# Side-chain changes in a nanobody against an Alkalibaculum B12-binding N-terminal domain

The binder, a 125-residue nanobody, covered a largely helical surface of the B12-binding N-terminal domain-containing protein from Alkalibaculum and extended to the tail of the chain shown. Every structure and every effect on binding was computed, and none was measured.

Target sequence: MIDYEGFSKALGKLHEEEALRLAHEFINSDPNEEEEKLFMKAAQNGIDTVAEQFEMRKYSVGELIYAKEILSQIMDMILPKMHAVES

Starting binder sequence: QVQLVESGGGSVQAGGSLRLSCAASGYTSSIKQMGWFRQAPGKEREGVAALATGDGSTYYADSVKGRFTVSLDNAKNTVYLQMNSLKPEDTALYYCAAAHVVVRGSLREGLFSYWGQGTQVTVSA

This is the structural model for those sequences.
Amino acid sequence: MIDYEGFSKALGKLHEEEALRLAHEFINSDPNEEEEKLFMKAAQNGIDTVAEQFEMRKYSVGELIYAKEILSQIMDMILPKMHAVES
Amino acid sequence: QVQLVESGGGSVQAGGSLRLSCAASGYTSSIKQMGWFRQAPGKEREGVAALATGDGSTYYADSVKGRFTVSLDNAKNTVYLQMNSLKPEDTALYYCAAAHVVVRGSLREGLFSYWGQGTQVTVSA
Repeated sequence: MIDYEGFSKALGKLHEEEALRLAHEFINSDPNEEEEKLFMKAAQNGIDTVAEQFEMRKYSVGELIYAKEILSQIMDMILPKMHAVES
Repeated sequence: QVQLVESGGGSVQAGGSLRLSCAASGYTSSIKQMGWFRQAPGKEREGVAALATGDGSTYYADSVKGRFTVSLDNAKNTVYLQMNSLKPEDTALYYCAAAHVVVRGSLREGLFSYWGQGTQVTVSA
């Protein structure tokens, strides 16, 4: 079972190693298109948390950039193996 | 992973119009938001307009609302910025940017992963 909530939480807290580990487990589970959509939604939810923390001044611009860098690494890992996104 | 190329910049008199284009290539289906930013000499780069690729929803900076329109041609993977009623204050280097996520309510430069080289817009009084 893909841990969507765990991934979203790790990304929102900027727990890089855990977020990368969960993304790796996701893509190696040979996900179907629905599971891919759910994973991308979990990524969005994690980033929504980062944005909220920035608005509350608990995170700075540095944390936004770090979150984007974590997400970029994840996309580099998973996009070559995913089905057509939005198909 | 994604390359962005802007075009359409130039010089225009105040009150005039310009249309900017930004062509995207690569893993474009993974892009959830595209936007425009600008940087005037001596100023920090600021968000201008953005569009969510999924539902087409848009966001505009207050300074351009009603004058600028962002739109997307999915078939060409190209986002446009129609700039009407241009003012000298709109003079800047305009950048196209793309993100893997949508953040509504404001443009957050730090969440955009891909950037073009920019296209110059100059508005004469």

Residues were numbered sequentially along each chain, not by an antibody scheme. Each variant was made from the running best, initially the starting design, and compared with it.

## Tryptophan in place of His100

His100, in the binder's CDR3 loop, lay against target Met75. Tryptophan in its place was predicted to weaken binding. The larger ring also reached target Leu79, and binder Arg108 and Gly110 gained contacts with target Val61 and Lys68. However, binder Ser30 left Leu79, and binder Val102 lost its backbone hydrogen bond to target Gln44. In this background, those losses may have outweighed the gains.

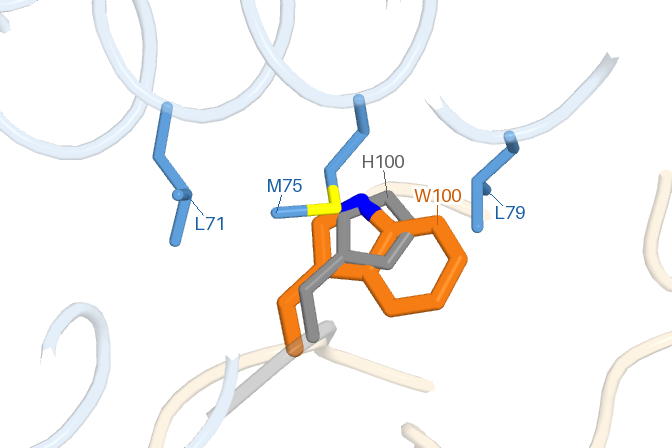
Tryptophan (orange) in place of His100 (gray), with target Leu71, Met75 and Leu79 (blue). Throughout, dashed lines are the polar contacts of just the one model drawn; the discussion ignores those that don't recur across predictions.

## Glycine in place of Ser113

Ser113, in CDR3, formed a hydrogen bond with target Ser72. Glycine here disfavored binding in the model. It only grazed target Lys68, and the missing hydroxyl bond probably accounted for the decline.

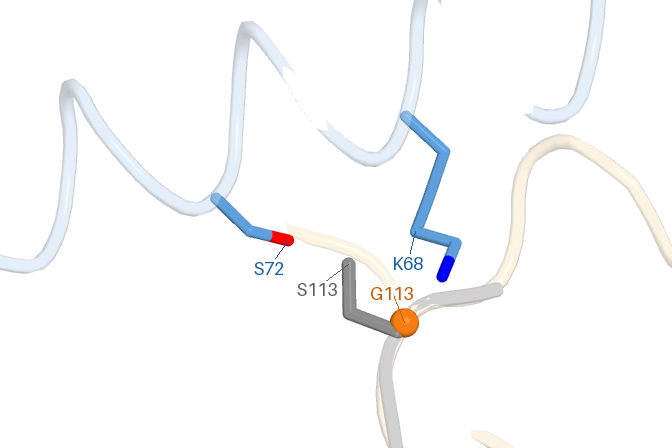
Glycine in place of Ser113, with target Lys68 and Ser72.

## Leucine in place of Ser113

With leucine replacing the same hydrogen-bonding serine, predicted affinity decreased. Leucine rested against target Lys68, Leu71 and Ser72, while binder Ser30 and Leu111 lost contact with target Leu79 and Leu64, respectively. Together with the glycine variant, this suggested that a small polar partner suited Ser72 better than either a gap or nonpolar bulk.

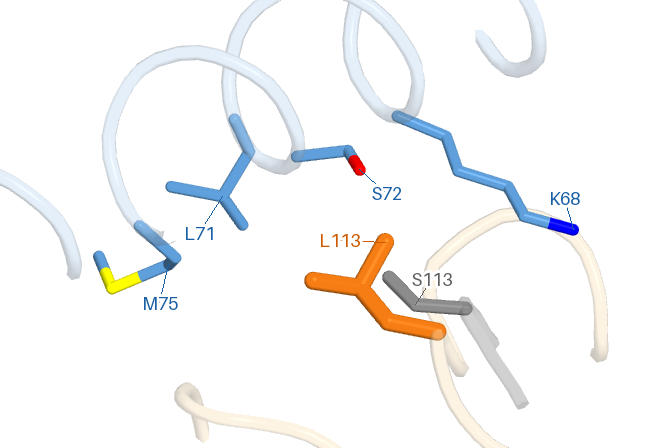
Leucine in place of Ser113, with target Lys68, Leu71, Ser72 and Met75.

## Threonine in place of Val101

Val101, in CDR3, nestled against target Gln44, Ile47 and Leu71. Threonine in its place was predicted to weaken binding greatly, and the variant could not be placed reliably on the target. Threonine has nearly the shape of valine but swaps a methyl for a hydroxyl, so the likely cost was burying a polar group against hydrophobic side chains.

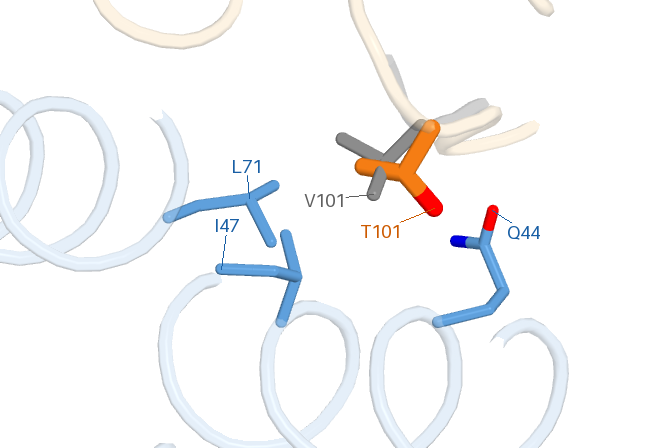
Threonine in place of Val101, laid onto the earlier design's pose, with target Gln44, Ile47 and Leu71.

## Proline in place of Leu111

Leu111, in CDR3, touched target Ile47 and Leu64. Proline here strongly disfavored modelled binding, and no dependable pose emerged. Proline lacks leucine's reach and restricts the backbone, and either property could have undone this hydrophobic contact.

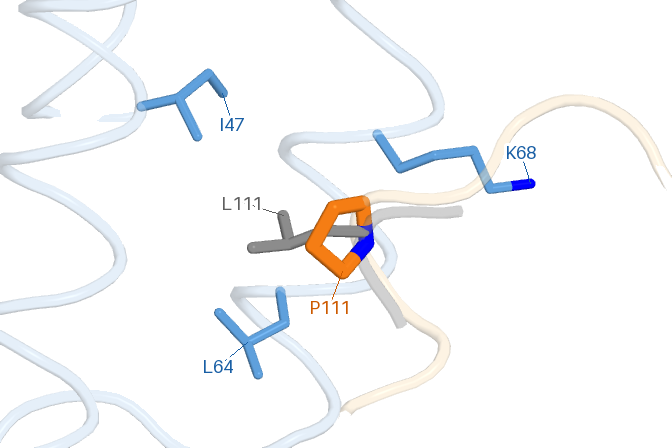
Proline in place of Leu111, with target Ile47, Leu64 and Lys68.

## Alanine in place of Gly110

Gly110, in CDR3, only brushed target Leu64, Ile65 and Lys68. With alanine in its place, predicted affinity increased greatly, and the variant became the running best. Alanine settled against Leu64. Its methyl probably filled a small hydrophobic gap and may also have steadied the loop, since alanine allows less backbone freedom than glycine.

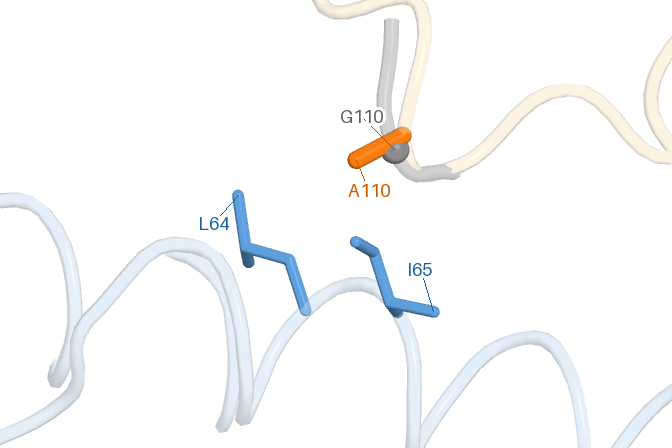
Alanine in place of Gly110, with target Leu64 and Ile65.

## Valine in place of Ser29

In the running best, Ser29 of CDR1 made glancing contact with Ala84 and Val85 in the target's tail. Valine in its place was predicted to weaken binding greatly. It retained only a faint contact with Ala84, a difference too small to explain the result.

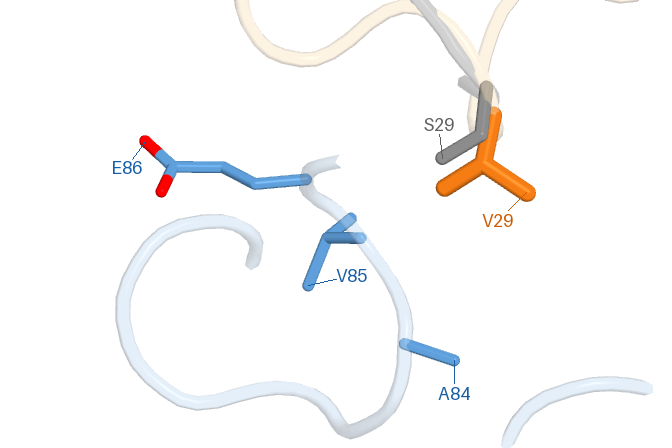
Valine in place of Ser29, with target Ala84, Val85 and Glu86.

## Tryptophan in place of His100, with Ala110 present

Binder His100 still lay against target Met75. This time tryptophan favored binding in the model, and it was carried forward with Ala110. The ring spanned target Leu71, Met75 and Leu79. In the binder, Gly26 gained a backbone-to-backbone hydrogen bond with target Ser87, and Thr28 bonded to the same residue. Ser30 left Leu79, and Gln1 lost a hydrogen bond to target Asp76.

The two tryptophan variants differed only at position 110, so the value of this change depended on its background. Alanine may have held the loop so that the broad ring fitted the hydrophobic patch more fully.

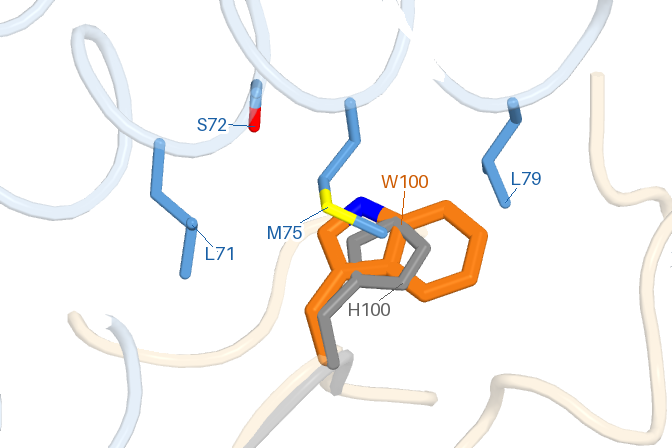
Tryptophan in place of His100, with target Leu71, Ser72, Met75 and Leu79.

## Leucine in place of Phe112

Phe112, in CDR3, had only marginal contact with target Lys68. With leucine there, predicted affinity stayed about the same, and phenylalanine was retained. Leucine skimmed Lys68 in the same way, suggesting that the ring contributed little directly to the interface.

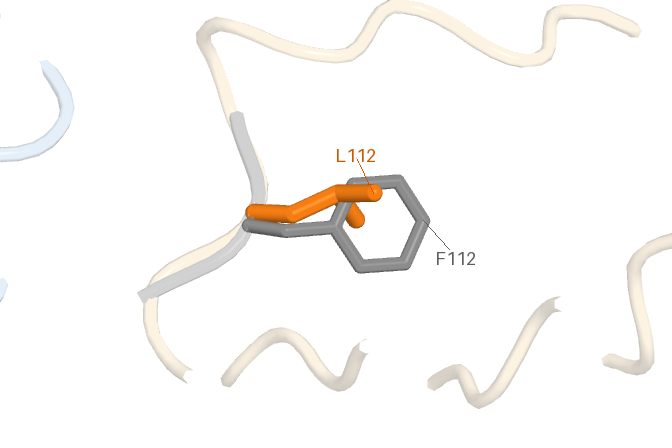
Leucine in place of Phe112, with no target residue close enough to be drawn.

## Arginine in place of Leu111

In the running best, binder Leu111 rested on target Leu64. Arginine in its place was predicted to weaken binding greatly, leaving the pose uncertain. A long, charged side chain was probably a poor match for this nonpolar site, which also lay near the positively charged target Lys68.

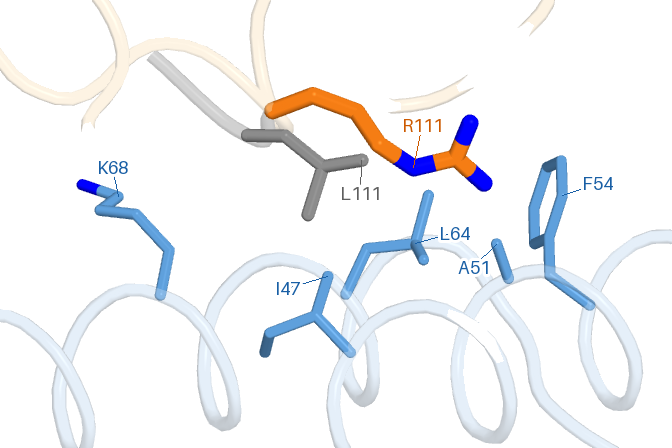
Arginine in place of Leu111, laid onto the earlier design's pose, with target Ile47, Ala51, Phe54, Leu64 and Lys68.

## Isoleucine in place of Arg108

Arg108, in CDR3, lay against target Phe54. Isoleucine here strongly disfavored modelled binding. The pose shifted, and isoleucine met target Val61 instead. Binder Val103, Ala110 and Leu111 gained contacts with target Phe54, Lys68 and Ile65, respectively, but the CDR1 bonds to Ser87 and the Trp100 contact with Leu79 disappeared. Arginine's long side chain, whose positive end can interact favorably with an aromatic ring, may have helped fix the binder's orientation.

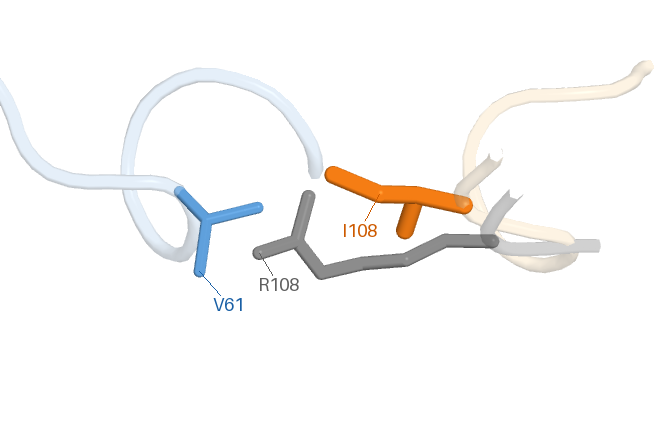
Isoleucine in place of Arg108, with the old binder laid onto the new pose and target Val61 drawn.

## Histidine in place of Tyr27

Tyr27, in CDR1, bridged target Leu79 and Glu86. With histidine in its place, predicted affinity decreased sharply. The smaller ring kept Leu79 but not Glu86, and binder Gly26 and Thr28 lost their bonds to target Ser87. Tyrosine probably helped hold the target's tail alongside CDR1.

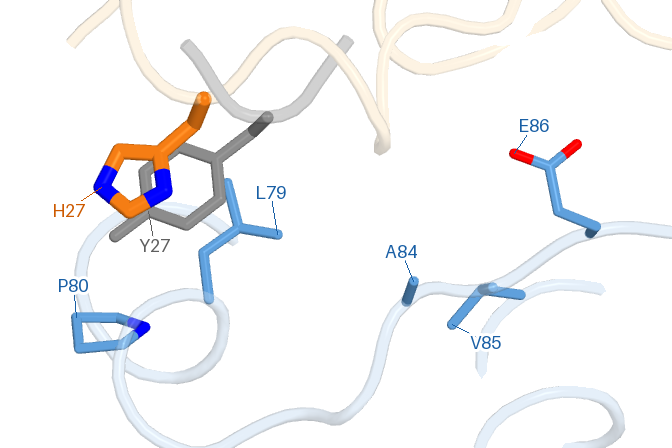
Histidine in place of Tyr27, with target Leu79, Pro80, Ala84, Val85 and Glu86.

## Valine in place of Leu111

Valine in place of Leu111, the binder residue resting on target Leu64, was predicted to weaken binding greatly. The binder's position on the target was poorly defined. Because valine is also nonpolar, hydrophobicity alone appeared insufficient. The proline, arginine and valine variants together pointed to a need for leucine's length and shape as well.

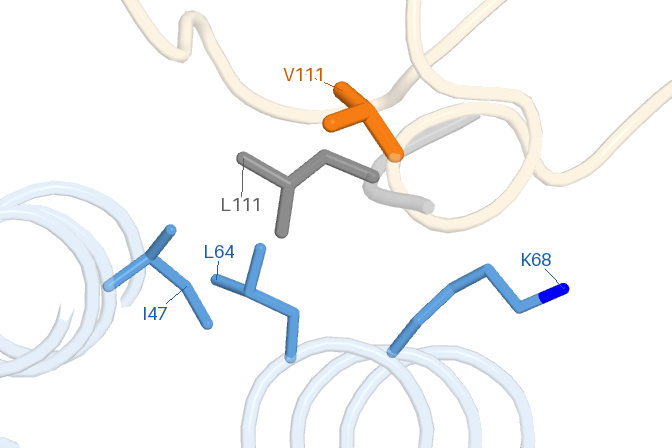
Valine in place of Leu111, with target Ile47, Leu64 and Lys68.

## Glutamate in place of Arg108

Glutamate reversed the charge of binder Arg108, the partner of target Phe54. It strongly disfavored binding in the model. The pose shifted, and glutamate found no lasting contact with the target. The CDR1 bonds to Ser87 were lost, as was the Tyr27 contact with Glu86. Since uncharged isoleucine had also displaced the binder, the loss of arginine was a likelier shared cause than the added negative charge.

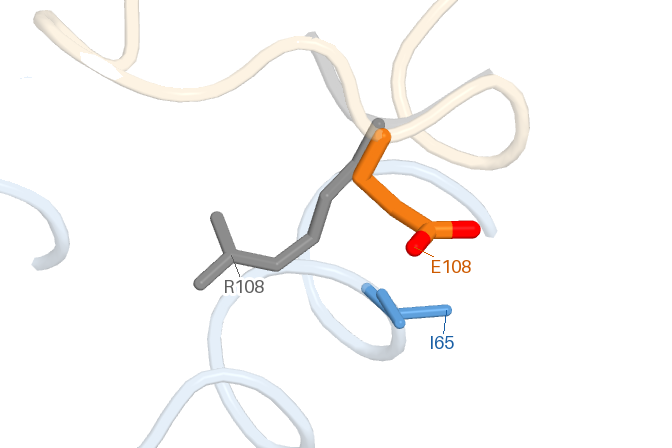
Glutamate in place of Arg108, with the old binder laid onto the new pose and target Ile65 drawn.

## Tyrosine in place of Phe112

Binder Phe112 still only grazed target Lys68. With tyrosine in its place, predicted affinity increased, and the variant became the running best. Tyrosine's contact with Lys68 was equally faint, so the contacts did not explain the gain. The hydroxyl may have acted indirectly, through the loop's shape or exposure to water.

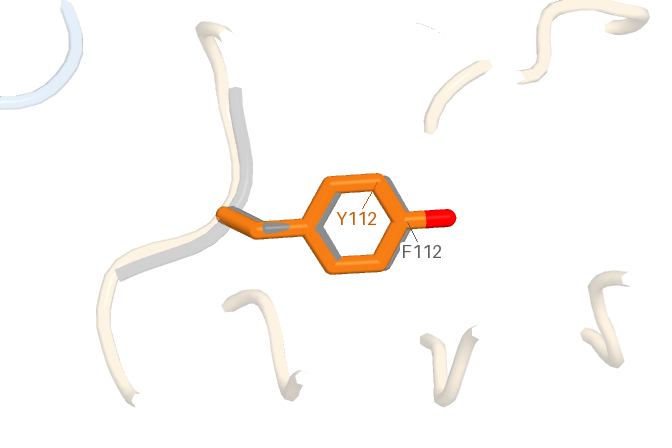
Tyrosine in place of Phe112, with no target residue close enough to be drawn.

## Arginine in place of Tyr27

Arginine in place of Tyr27, the binder residue spanning target Leu79 and Glu86, was predicted to weaken binding. It touched target Leu79 and Pro80 and formed a hydrogen bond with the Leu79 backbone. As with histidine, however, the Glu86 contact and the Gly26 and Thr28 bonds to Ser87 were lost. The new contacts may have offset only part of the cost of releasing the tail.

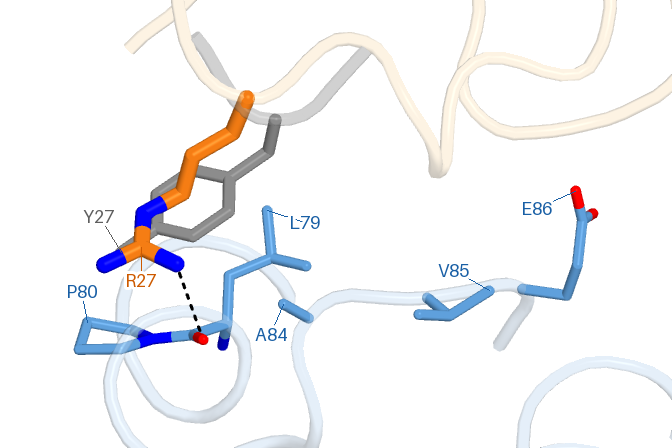
Arginine in place of Tyr27, with target Leu79, Pro80, Ala84, Val85 and Glu86.

## The final design

The best design overall carried tryptophan in place of His100, alanine in place of Gly110 and tyrosine in place of Phe112. It was predicted to bind far better than the starting design, and its interface was modelled with confidence.

Final binder sequence: QVQLVESGGGSVQAGGSLRLSCAASGYTSSIKQMGWFRQAPGKEREGVAALATGDGSTYYADSVKGRFTVSLDNAKNTVYLQMNSLKPEDTALYYCAAAWVVVRGSLREALYSYWGQGTQVTVSA

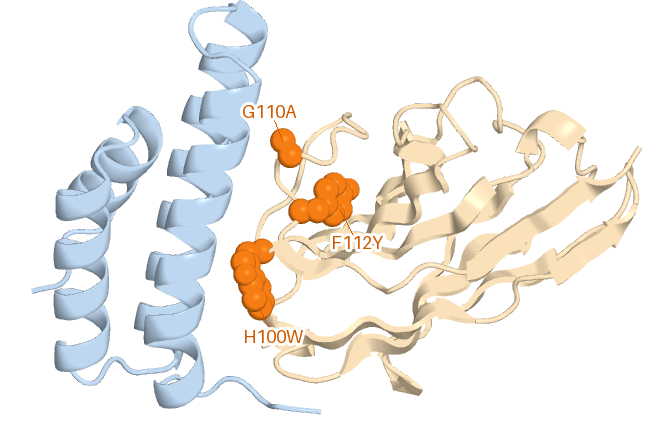
The final complex, with the target in pale blue, the binder in pale orange and the side chains that differ from the start as orange spheres.

## What the predictions favored at this target

The predictions favored closely fitted nonpolar side chains in CDR3. Binder Val101 covered target Ile47 and Leu71, Leu111 covered Ile47 and Leu64, and the small Ala110 met Leu64. The broad ring of Trp100 suited target Leu71, Met75 and Leu79, but helped only with Ala110 present.

Around this core, the predictions favored the binder's long Arg108 against target Phe54, the hydroxyl of Ser113 facing target Ser72, and the aromatic Tyr27 across target Leu79 and Glu86, where it accompanied the Gly26 and Thr28 bonds to Ser87. Tyrosine was preferred at binder position 112 despite little direct contact. The final model also contained a salt bridge from binder Arg104 to target Asp48 and hydrogen bonds from binder Gln1, Asn77 and Val102 to target Asp76, Ser87 and Gln44, respectively, although those binder positions were never varied.

The changes to avoid, according to the predictions, were a polar group at binder position 101, a shorter or charged residue at 111, loss of the hydroxyl at 113, valine at 29, and the tested replacements of Arg108 and Tyr27. New contacts were no guarantee of better predicted binding when established ones were lost.